Student: The target is a methylated-DNA--protein-cysteine methyltransferase from Bacillales, possibly just one domain, and the binder is a nanobody.

Target: MQPFIFGGPYMTSIHKLDYESPIGVIEIMATNEAILSIFFSEKEKKKNLLQAQTPSVLTECYTQLDEYFKGERQNFSFSYQLKGTDFQQTVWKALIEIPYAETVTYQHIADSIGNEKAIRAVGNANGKNQLSIVFPCHRVIGSNGTLTGYAGGLWRKEWLLQHEKKWCQEREDARG

Starting design: EVQLVESGGGLVQAGGSLRLSCVASGINANLKAAAWYRQPPGNERDWVATIYKGNTYYADSVKGRFTVSRDNAKNTLYLQMNSLEPEDTATYYCWDFDNRIWGQGTLVTVSS

Co-folded model of the target and the binder:
């Protein structure tokens, strides 16, 4: 139920929790049941702290992000709720299919969603990515290998790519 | 075209300090999103510190000991390294995220 919303009894409660990552504060927003957004914040320190009423899905997301940044997690399993146009959601769902530590082109995504001429629109949808890292738009690059944009800044996109490559190699070395 | 040149490396005793410089030259050389990386002998390049939109970010292993800064007038990125430890021994590289270019590196050796 929604203790933060005035009106009827069916209003949704919104909760926030900040995760302090190596590359900046990440703000996580959720309902009681699902993650709504994951964004890099330019805050110097986290502001949204754990509270008694913080829902378990939010602490689960926090934990999984911590595991990702420690190199212990490649895939995410918490519940989320998408908000965006049908096209945006189609693009974001296609991003999930990109394997950890791999990259694809914007053209590849456009082809995979059945709209081969939509490269610019794919780029725009990536720029409005609702769940940073979890929808891995950082894994989408230009056909010539260039990093063309990222909502958190190109330096974070490069960092995330190098992070994934490093831990992918560490896992291969540990197995071999 | 942009070029980055690191300098200031050398031999230093544990507990000592060293200041590295990275001078950017060329059109659009601004170091607004720039970083220091290091490559220890026989290992891969590791991220050390980033400066971006007036904020600085550090790897856990260097927090409190290293400080990254920028001098816009000189188009220069600095890394002040204090309380150096033998595990800080590496070739240090400057990276410009906007131009996607590395410097050639400067070697830091910390003796025990």
């Amino acid at each position: 139920m929604q203790p933060f919303i005035f009106g009827g009894p069916y209003m949704t409660s919104i909760h926030k929790l900040d995760y302090e990552s190596p590359i900046g504060v990440i703000e996580i927003m959720a309902t009681n049941e699902a993650i709504l957004s994951i964004f890099f914040s330019e805050k110097e320190k986290k502001k949204n702290l754990l509270q008694a009423q913080t829902p378990s899905v939010l602490t689960e997301c926090y934990t999984q992000l911590d595991e990702y940044f420690k190199g212990e997690r490649q895939n995410f399993s918490f519940s989320y709720q998408l908000k965006g146009t049908d096209f945006q959601q189609t693009v974001w769902k296609a991003l999930i299919e990109i394997p950890y530590a791999e990259t694809v082109t914007y053209q590849h995504i456009a082809d995979s969603i059945g709209n081969e001429k939509a490269i610019r629109a794919v780029g725009n949808a990536n720029g409005k990515n609702q769940l940073s890292i979890v929808f891995p738009c950082h894994r989408v690059i230009g056909s010539n290998g260039t990093l063309t944009g990222y909502a958190g800044g190109l330096w974070r996109k490069e960092w995330l790519l190098q992070h994934e490559k490093k831990w992918c190699q560490e896992r291969e070395d540990a197995r071999g | 075209e942009v070029q980055l040149v690191e300098s200031g490396g050398g031999l230093v005793q544990a507990g000592g300090s060293l200041r590295l410089s990275c001078v950017a030259s060329g059109i659009n050389a601004n170091l607004k999103a720039a970083a220091w990386y290091r490559q220890p002998p026989g290992n891969e390049r590791d991220w050390v510190a980033t400066i971006y939109k007036g904020n600085t970010y550090y790897a856990d292993s260097v927090k409190g000991r290293f400080t990254v800064s920028r001098d816009n007038a000189k188009n220069t990125l600095y890394l002040q390294m204090n309380s150096l430890e033998p595990e800080d021994t590496a070739t240090y590289y400057c990276w410009d995220f906007d131009n996607r270019i590395w410097g050639q590196g400067t070697l830091v050796t910390v003796s025990s």

How does it sit?

Tutor: Numbering each chain sequentially, the binder's CDR2 and CDR3 loops gather around the target's helical Trp155. Framework residues Tyr37, Asp46 and Trp47 meet target Gln162, Lys166 and Trp159, respectively. All structures and outcomes here are computed, with no experiment behind them. Each variant is compared with the template, the best design so far.

Student: The binder's Tyr52, in CDR2, rests against target Trp155. Does phenylalanine in its place tighten or loosen the modelled complex?

Tutor: It loosens it, leaving no reliable pose. The ring remains, so the missing polar group may matter.

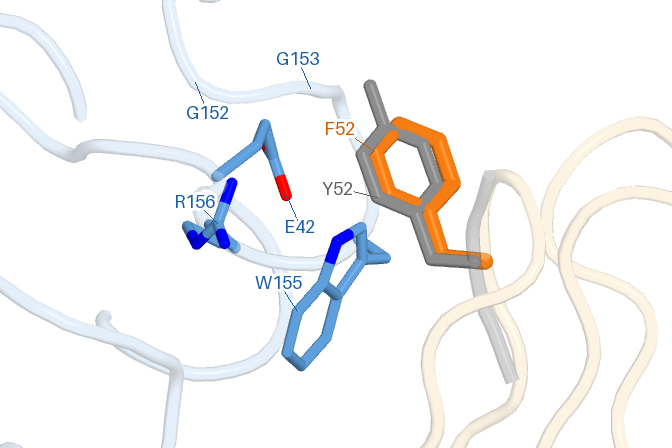
Phenylalanine (orange) in place of Tyr52 (gray), with target residues in blue, including Trp155 and Arg156. Dashes in these pictures mark polar contacts in a single prediction; a bond that most other predictions lack is treated as absent in the text.

Student: Binder Asn55, also in CDR2, grazes target Glu42. Would the variant with aspartate there be expected to bind less well than the template?

Tutor: Yes, weaker binding is predicted, with no dependable placement. Target Glu42 and Glu44 probably repel the added negative charge.

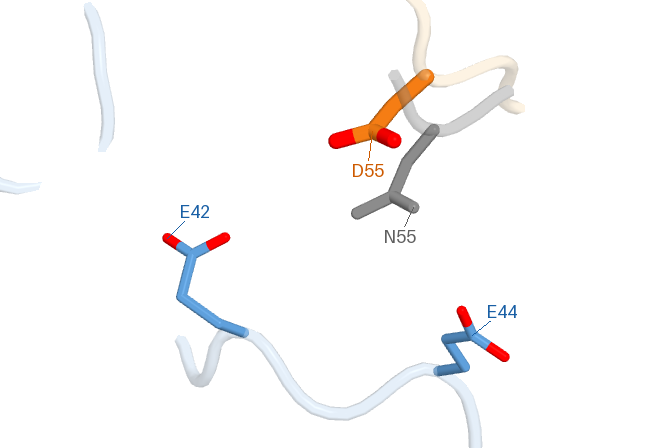
Aspartate in place of Asn55, with target Glu42 and Glu44.

Student: Tyr57 in CDR2 lies against target Ile23, Gly24 and Trp155 and hydrogen-bonds to Glu42 and Arg156. Which way would threonine move predicted binding?

Tutor: Downward, and the pose becomes uncertain. Threonine is probably too short to span that surface.

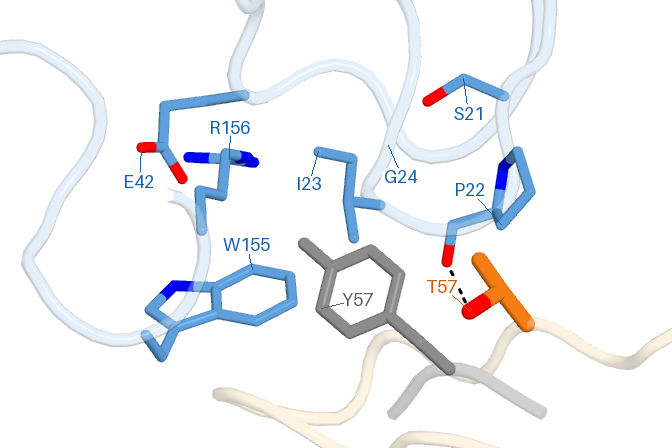
Threonine in place of Tyr57, with target Ile23, Gly24 and Trp155.

Student: Does glutamine in place of the binder's Tyr52, against target Trp155, disrupt the modelled association?

Tutor: Yes, and no clear pose emerges. Polarity without a ring seems insufficient here.

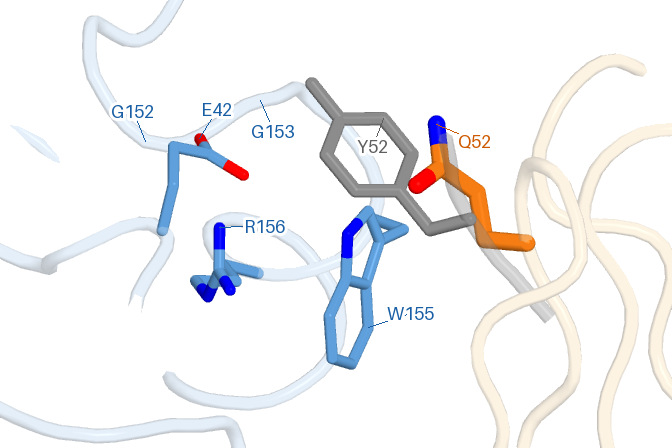
Glutamine in place of Tyr52, with target Trp155 and Arg156.

Student: Take tryptophan in place of Tyr57, by target Ile23 and Trp155, with tyrosine in place of CDR3's Arg100, which touches target Leu147 and forms a salt bridge with Glu158. Is the modelled complex tighter or looser?

Tutor: Looser, with no trustworthy pose. Added bulk or the lost charge pair could be responsible.

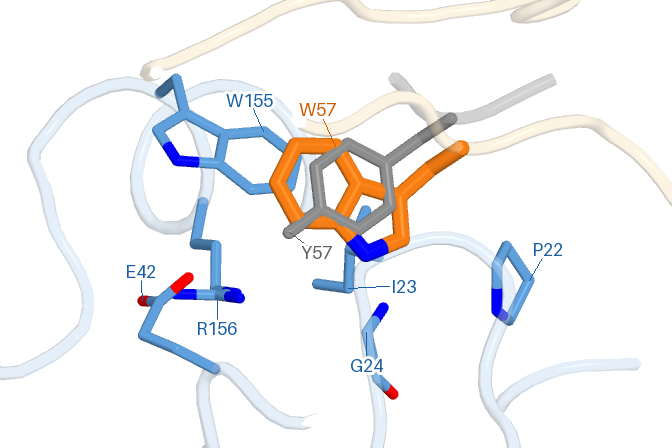
Tryptophan in place of Tyr57, with target Ile23, Trp155 and Arg156.

Student: Is weaker binding predicted with histidine in place of Tyr52, beside target Trp155?

Tutor: No, better binding is predicted, and this becomes the template. Histidine keeps the Trp155 contact, perhaps suiting it as a compact, polar ring. Binder Arg100 gains a hydrogen bond to target Gly145's backbone, although Tyr57 loses its bond to target Glu42 and binder Glu44 nears the like-charged target Asp173.

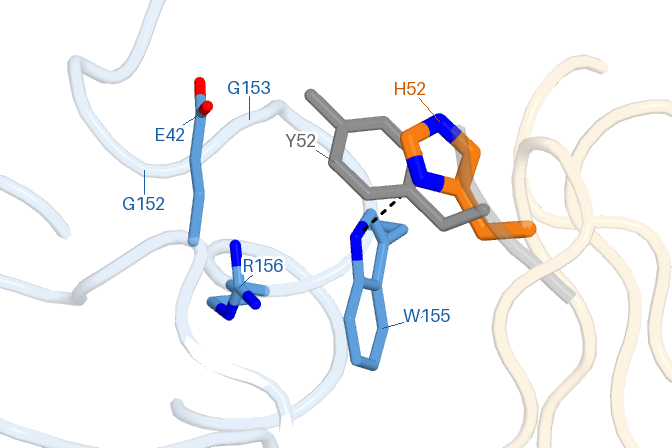
Histidine in place of Tyr52, with target Trp155 and Arg156.

Student: Binder Arg100 now touches target Gly145, Leu147 and Glu158. Where would histidine in its place move predicted binding?

Tutor: Sharply downward, without a settled pose. Histidine may lose arginine's contacts while bringing nothing to compensate.

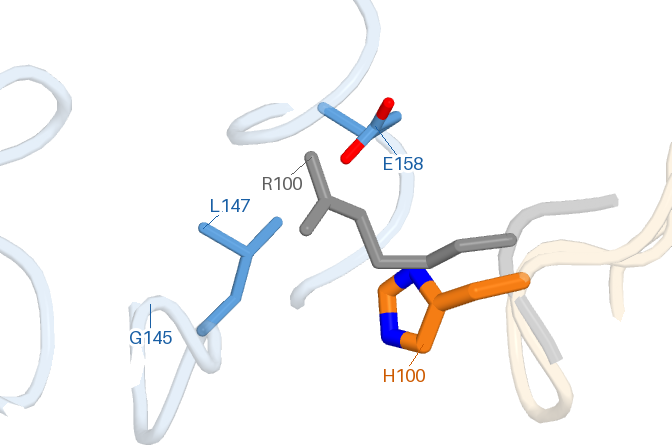
Histidine in place of Arg100, with target Gly145, Leu147 and Glu158.

Student: Phe97 in CDR3 leans on target Trp155 and Glu158. Does lysine there disrupt the modelled association?

Tutor: Yes, severely, and no reliable pose remains. Despite the nearby glutamate, a charge may be poorly accommodated against Trp155.

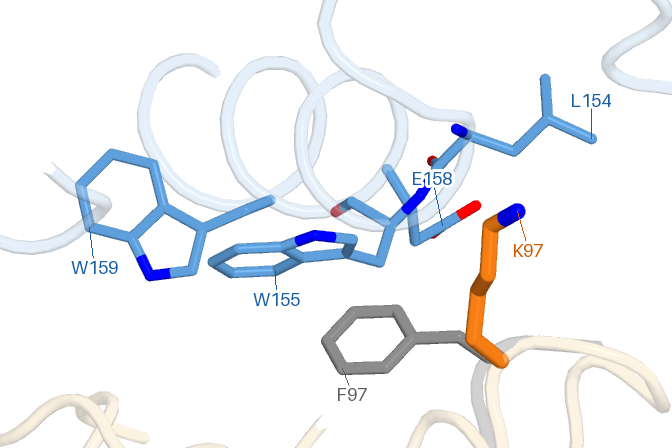
Lysine in place of Phe97, laid onto the earlier pose, with target Trp155 and Glu158.

Student: Combine lysine in place of Phe97 with tryptophan in place of Tyr57, both neighbours of target Trp155. Does the modelled complex tighten or loosen?

Tutor: It loosens greatly, with no convincing placement. Lysine alone does that, so tryptophan's share is unclear.

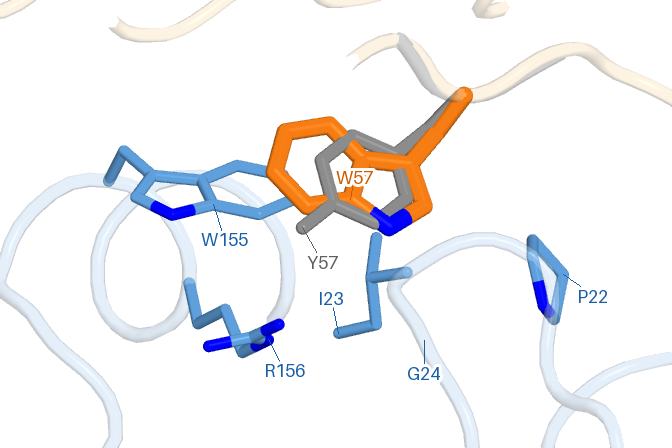
Tryptophan in place of Tyr57, laid onto the earlier pose, with target Ile23 and Trp155.

Student: Consider arginine in place of Asn55, now without lasting contact, and tyrosine in place of Phe97, against target Trp155 and Glu158. Would this variant be expected to bind less well than the template?

Tutor: No, better binding is expected, and both carry forward. Binder Arg55 forms salt bridges with target Glu42 and Glu44 and hydrogen-bonds to Glu42's backbone, while Tyr97 keeps phenylalanine's contacts. Complementing that acidic loop plausibly helps, but neither replacement is isolated.

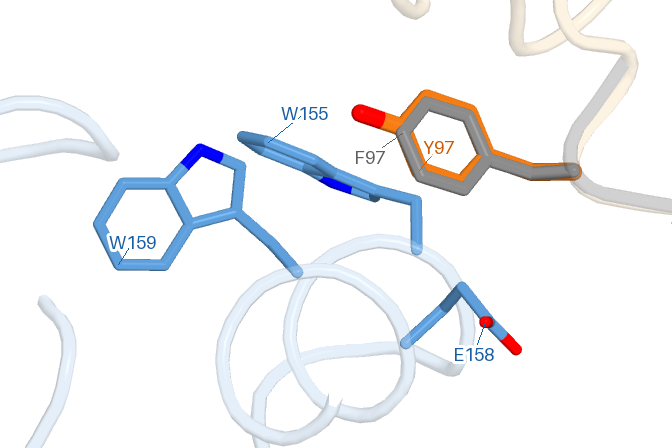
Tyrosine in place of Phe97, with target Trp155, Glu158 and Trp159.

Student: In what direction would arginine in place of Tyr57, against target Ile23 and Trp155, move predicted binding?

Tutor: Far downward, with the pose in doubt. A flexible, charged side chain probably suits that greasy patch poorly.

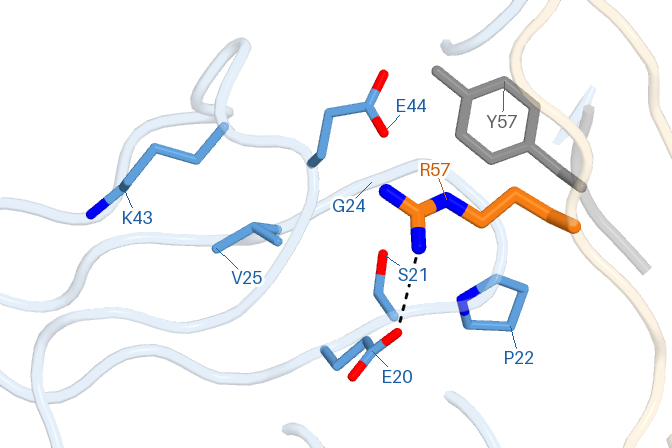
Arginine in place of Tyr57, with target Pro22, Gly24 and Glu44.

Student: Take phenylalanine in place of Tyr97, by target Trp155, and isoleucine in place of Arg100, paired with target Glu158. Is the modelled association disrupted?

Tutor: Yes, severely, leaving no dependable pose. Earlier templates tolerate Phe97, so isoleucine is the likelier cause, though that is unproven.

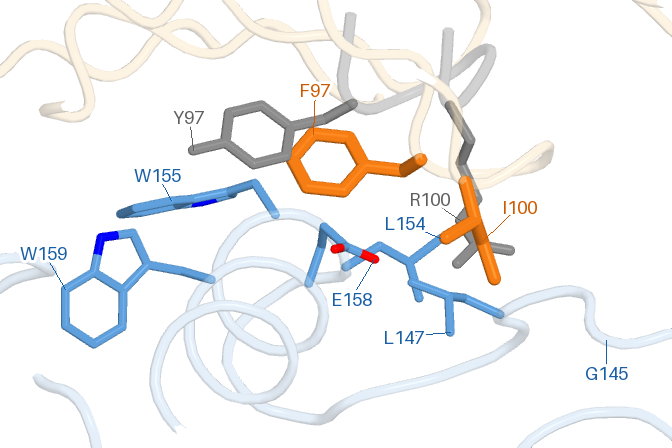
Phenylalanine in place of Tyr97 and isoleucine in place of Arg100, with target Leu147, Trp155 and Glu158.

Student: Gly54 in CDR2 has no persistent target contact. Does serine there tighten or loosen the modelled complex?

Tutor: It tightens it, and Ser54 joins the template. Serine makes no lasting contact either, so contacts don't explain the gain.

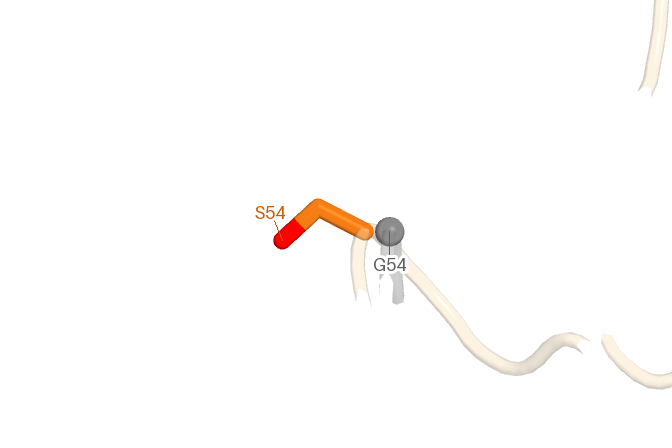
Serine in place of Gly54, with no target residue close enough to draw.

Student: Is weaker binding expected with leucine in place of Tyr57, which covers target Ile23, Gly24 and Trp155?

Tutor: Yes, much weaker binding is predicted. Leucine touches target Pro22, Ile23, Trp155 and Trp159, but the binder shifts. Its Lys53 and Asp60 gain salt bridges, while its Asp46 loses the one to target Lys166. Hydrophobicity alone apparently cannot substitute for tyrosine's shape.

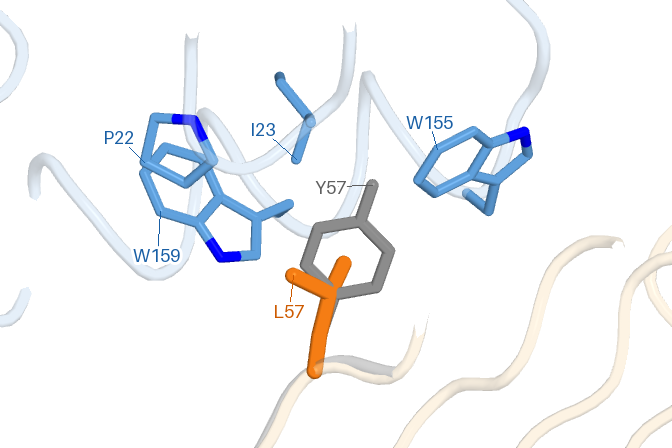
Leucine in place of Tyr57, the old binder laid onto the new pose, with target Pro22, Ile23, Trp155 and Trp159.

Student: Binder His52 now touches and hydrogen-bonds to target Trp155, and Tyr97 meets Trp155 and Glu158. Which way would asparagine in place of His52 with aspartate in place of Tyr97 move predicted binding?

Tutor: Steeply downward, with no clear pose. Losing the ring at 52 or putting an acid near Glu158 could each contribute.

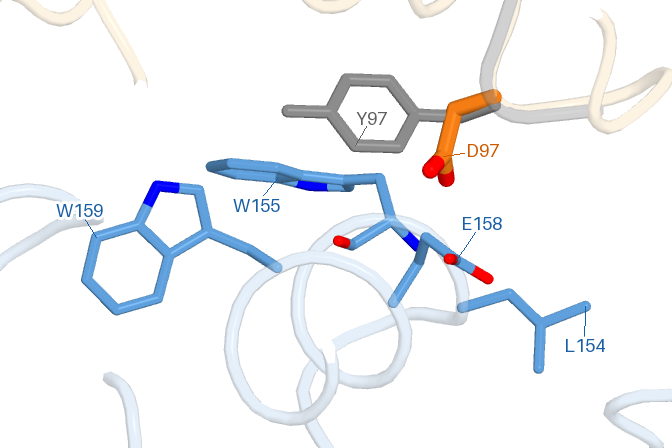
Aspartate in place of Tyr97, laid onto the earlier pose, with target Trp155 and Glu158.

Student: Take serine in place of Tyr97, against target Trp155 and Glu158, and proline in place of Arg100, which engages target Gly145, Leu147 and Glu158. Is the modelled association disrupted?

Tutor: No, it is promoted, and both are kept. Ser97 only brushes target Leu154 and Trp155, and Pro100 has no lasting contact. However, binder Ala33 now meets target Trp155, while binder Glu44 leaves target Asp173 and lies against Lys165 and Lys166. A reshaped CDR3 may let the binder seat better, though neither replacement can be credited alone.

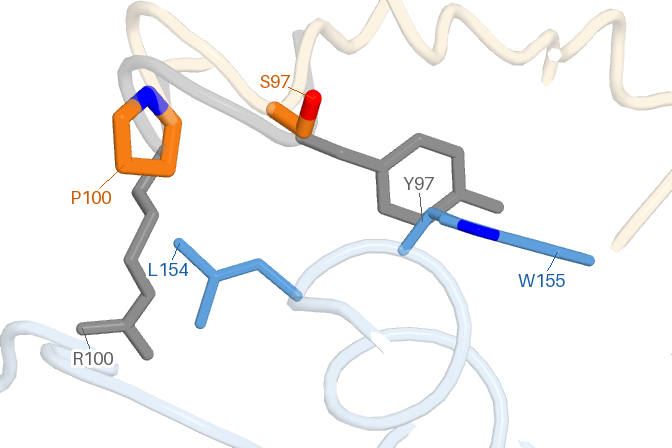
Serine in place of Tyr97 and proline in place of Arg100, the old binder laid onto the new pose, with target Leu154 and Trp155.

Student: Which design is best overall?

Tutor: That one, carrying His52, Ser54, Arg55, Ser97 and Pro100. Its modelled interface is confident, and it is predicted to bind far better than the starting design.

Final design: EVQLVESGGGLVQAGGSLRLSCVASGINANLKAAAWYRQPPGNERDWVATIHKSRTYYADSVKGRFTVSRDNAKNTLYLQMNSLEPEDTATYYCWDSDNPIWGQGTLVTVSS

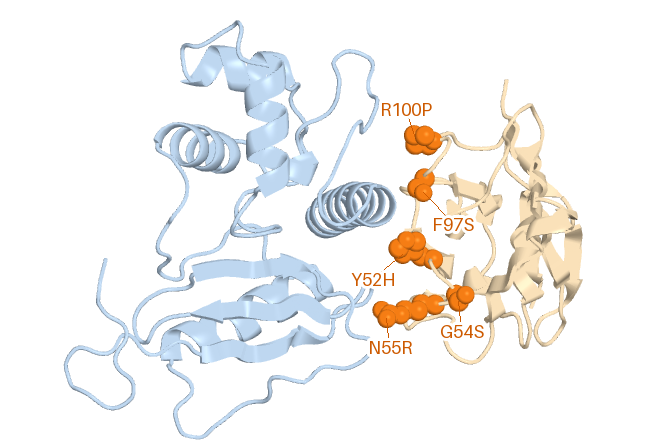
The final complex, with the target pale blue, the binder pale orange and side chains differing from the start as orange spheres.

Student: What does this target want from a binder?

Tutor: The predictions favor surrounding target Trp155 with binder Ala33, Thr50, His52, Tyr57 and Trp95. Position 52 prefers a polar ring, and 57 prefers tyrosine over every alternative tried. Arginine at 55 complements the target's acidic loop. In the framework, Trp47 covers target Pro22 and Trp159, Tyr37 and Trp102 meet target Gln162, and Asp46 and Glu44 face target Lys166.

In CDR3, the predictions favor serine at 97 together with proline at 100, so neither a ring nor a salt bridge is indispensable there. Beside an aromatic 97, however, every variant that replaces Arg100 fares worse. The predictions also disfavor an acid at 55, a charge at 97, and phenylalanine or an amide at 52.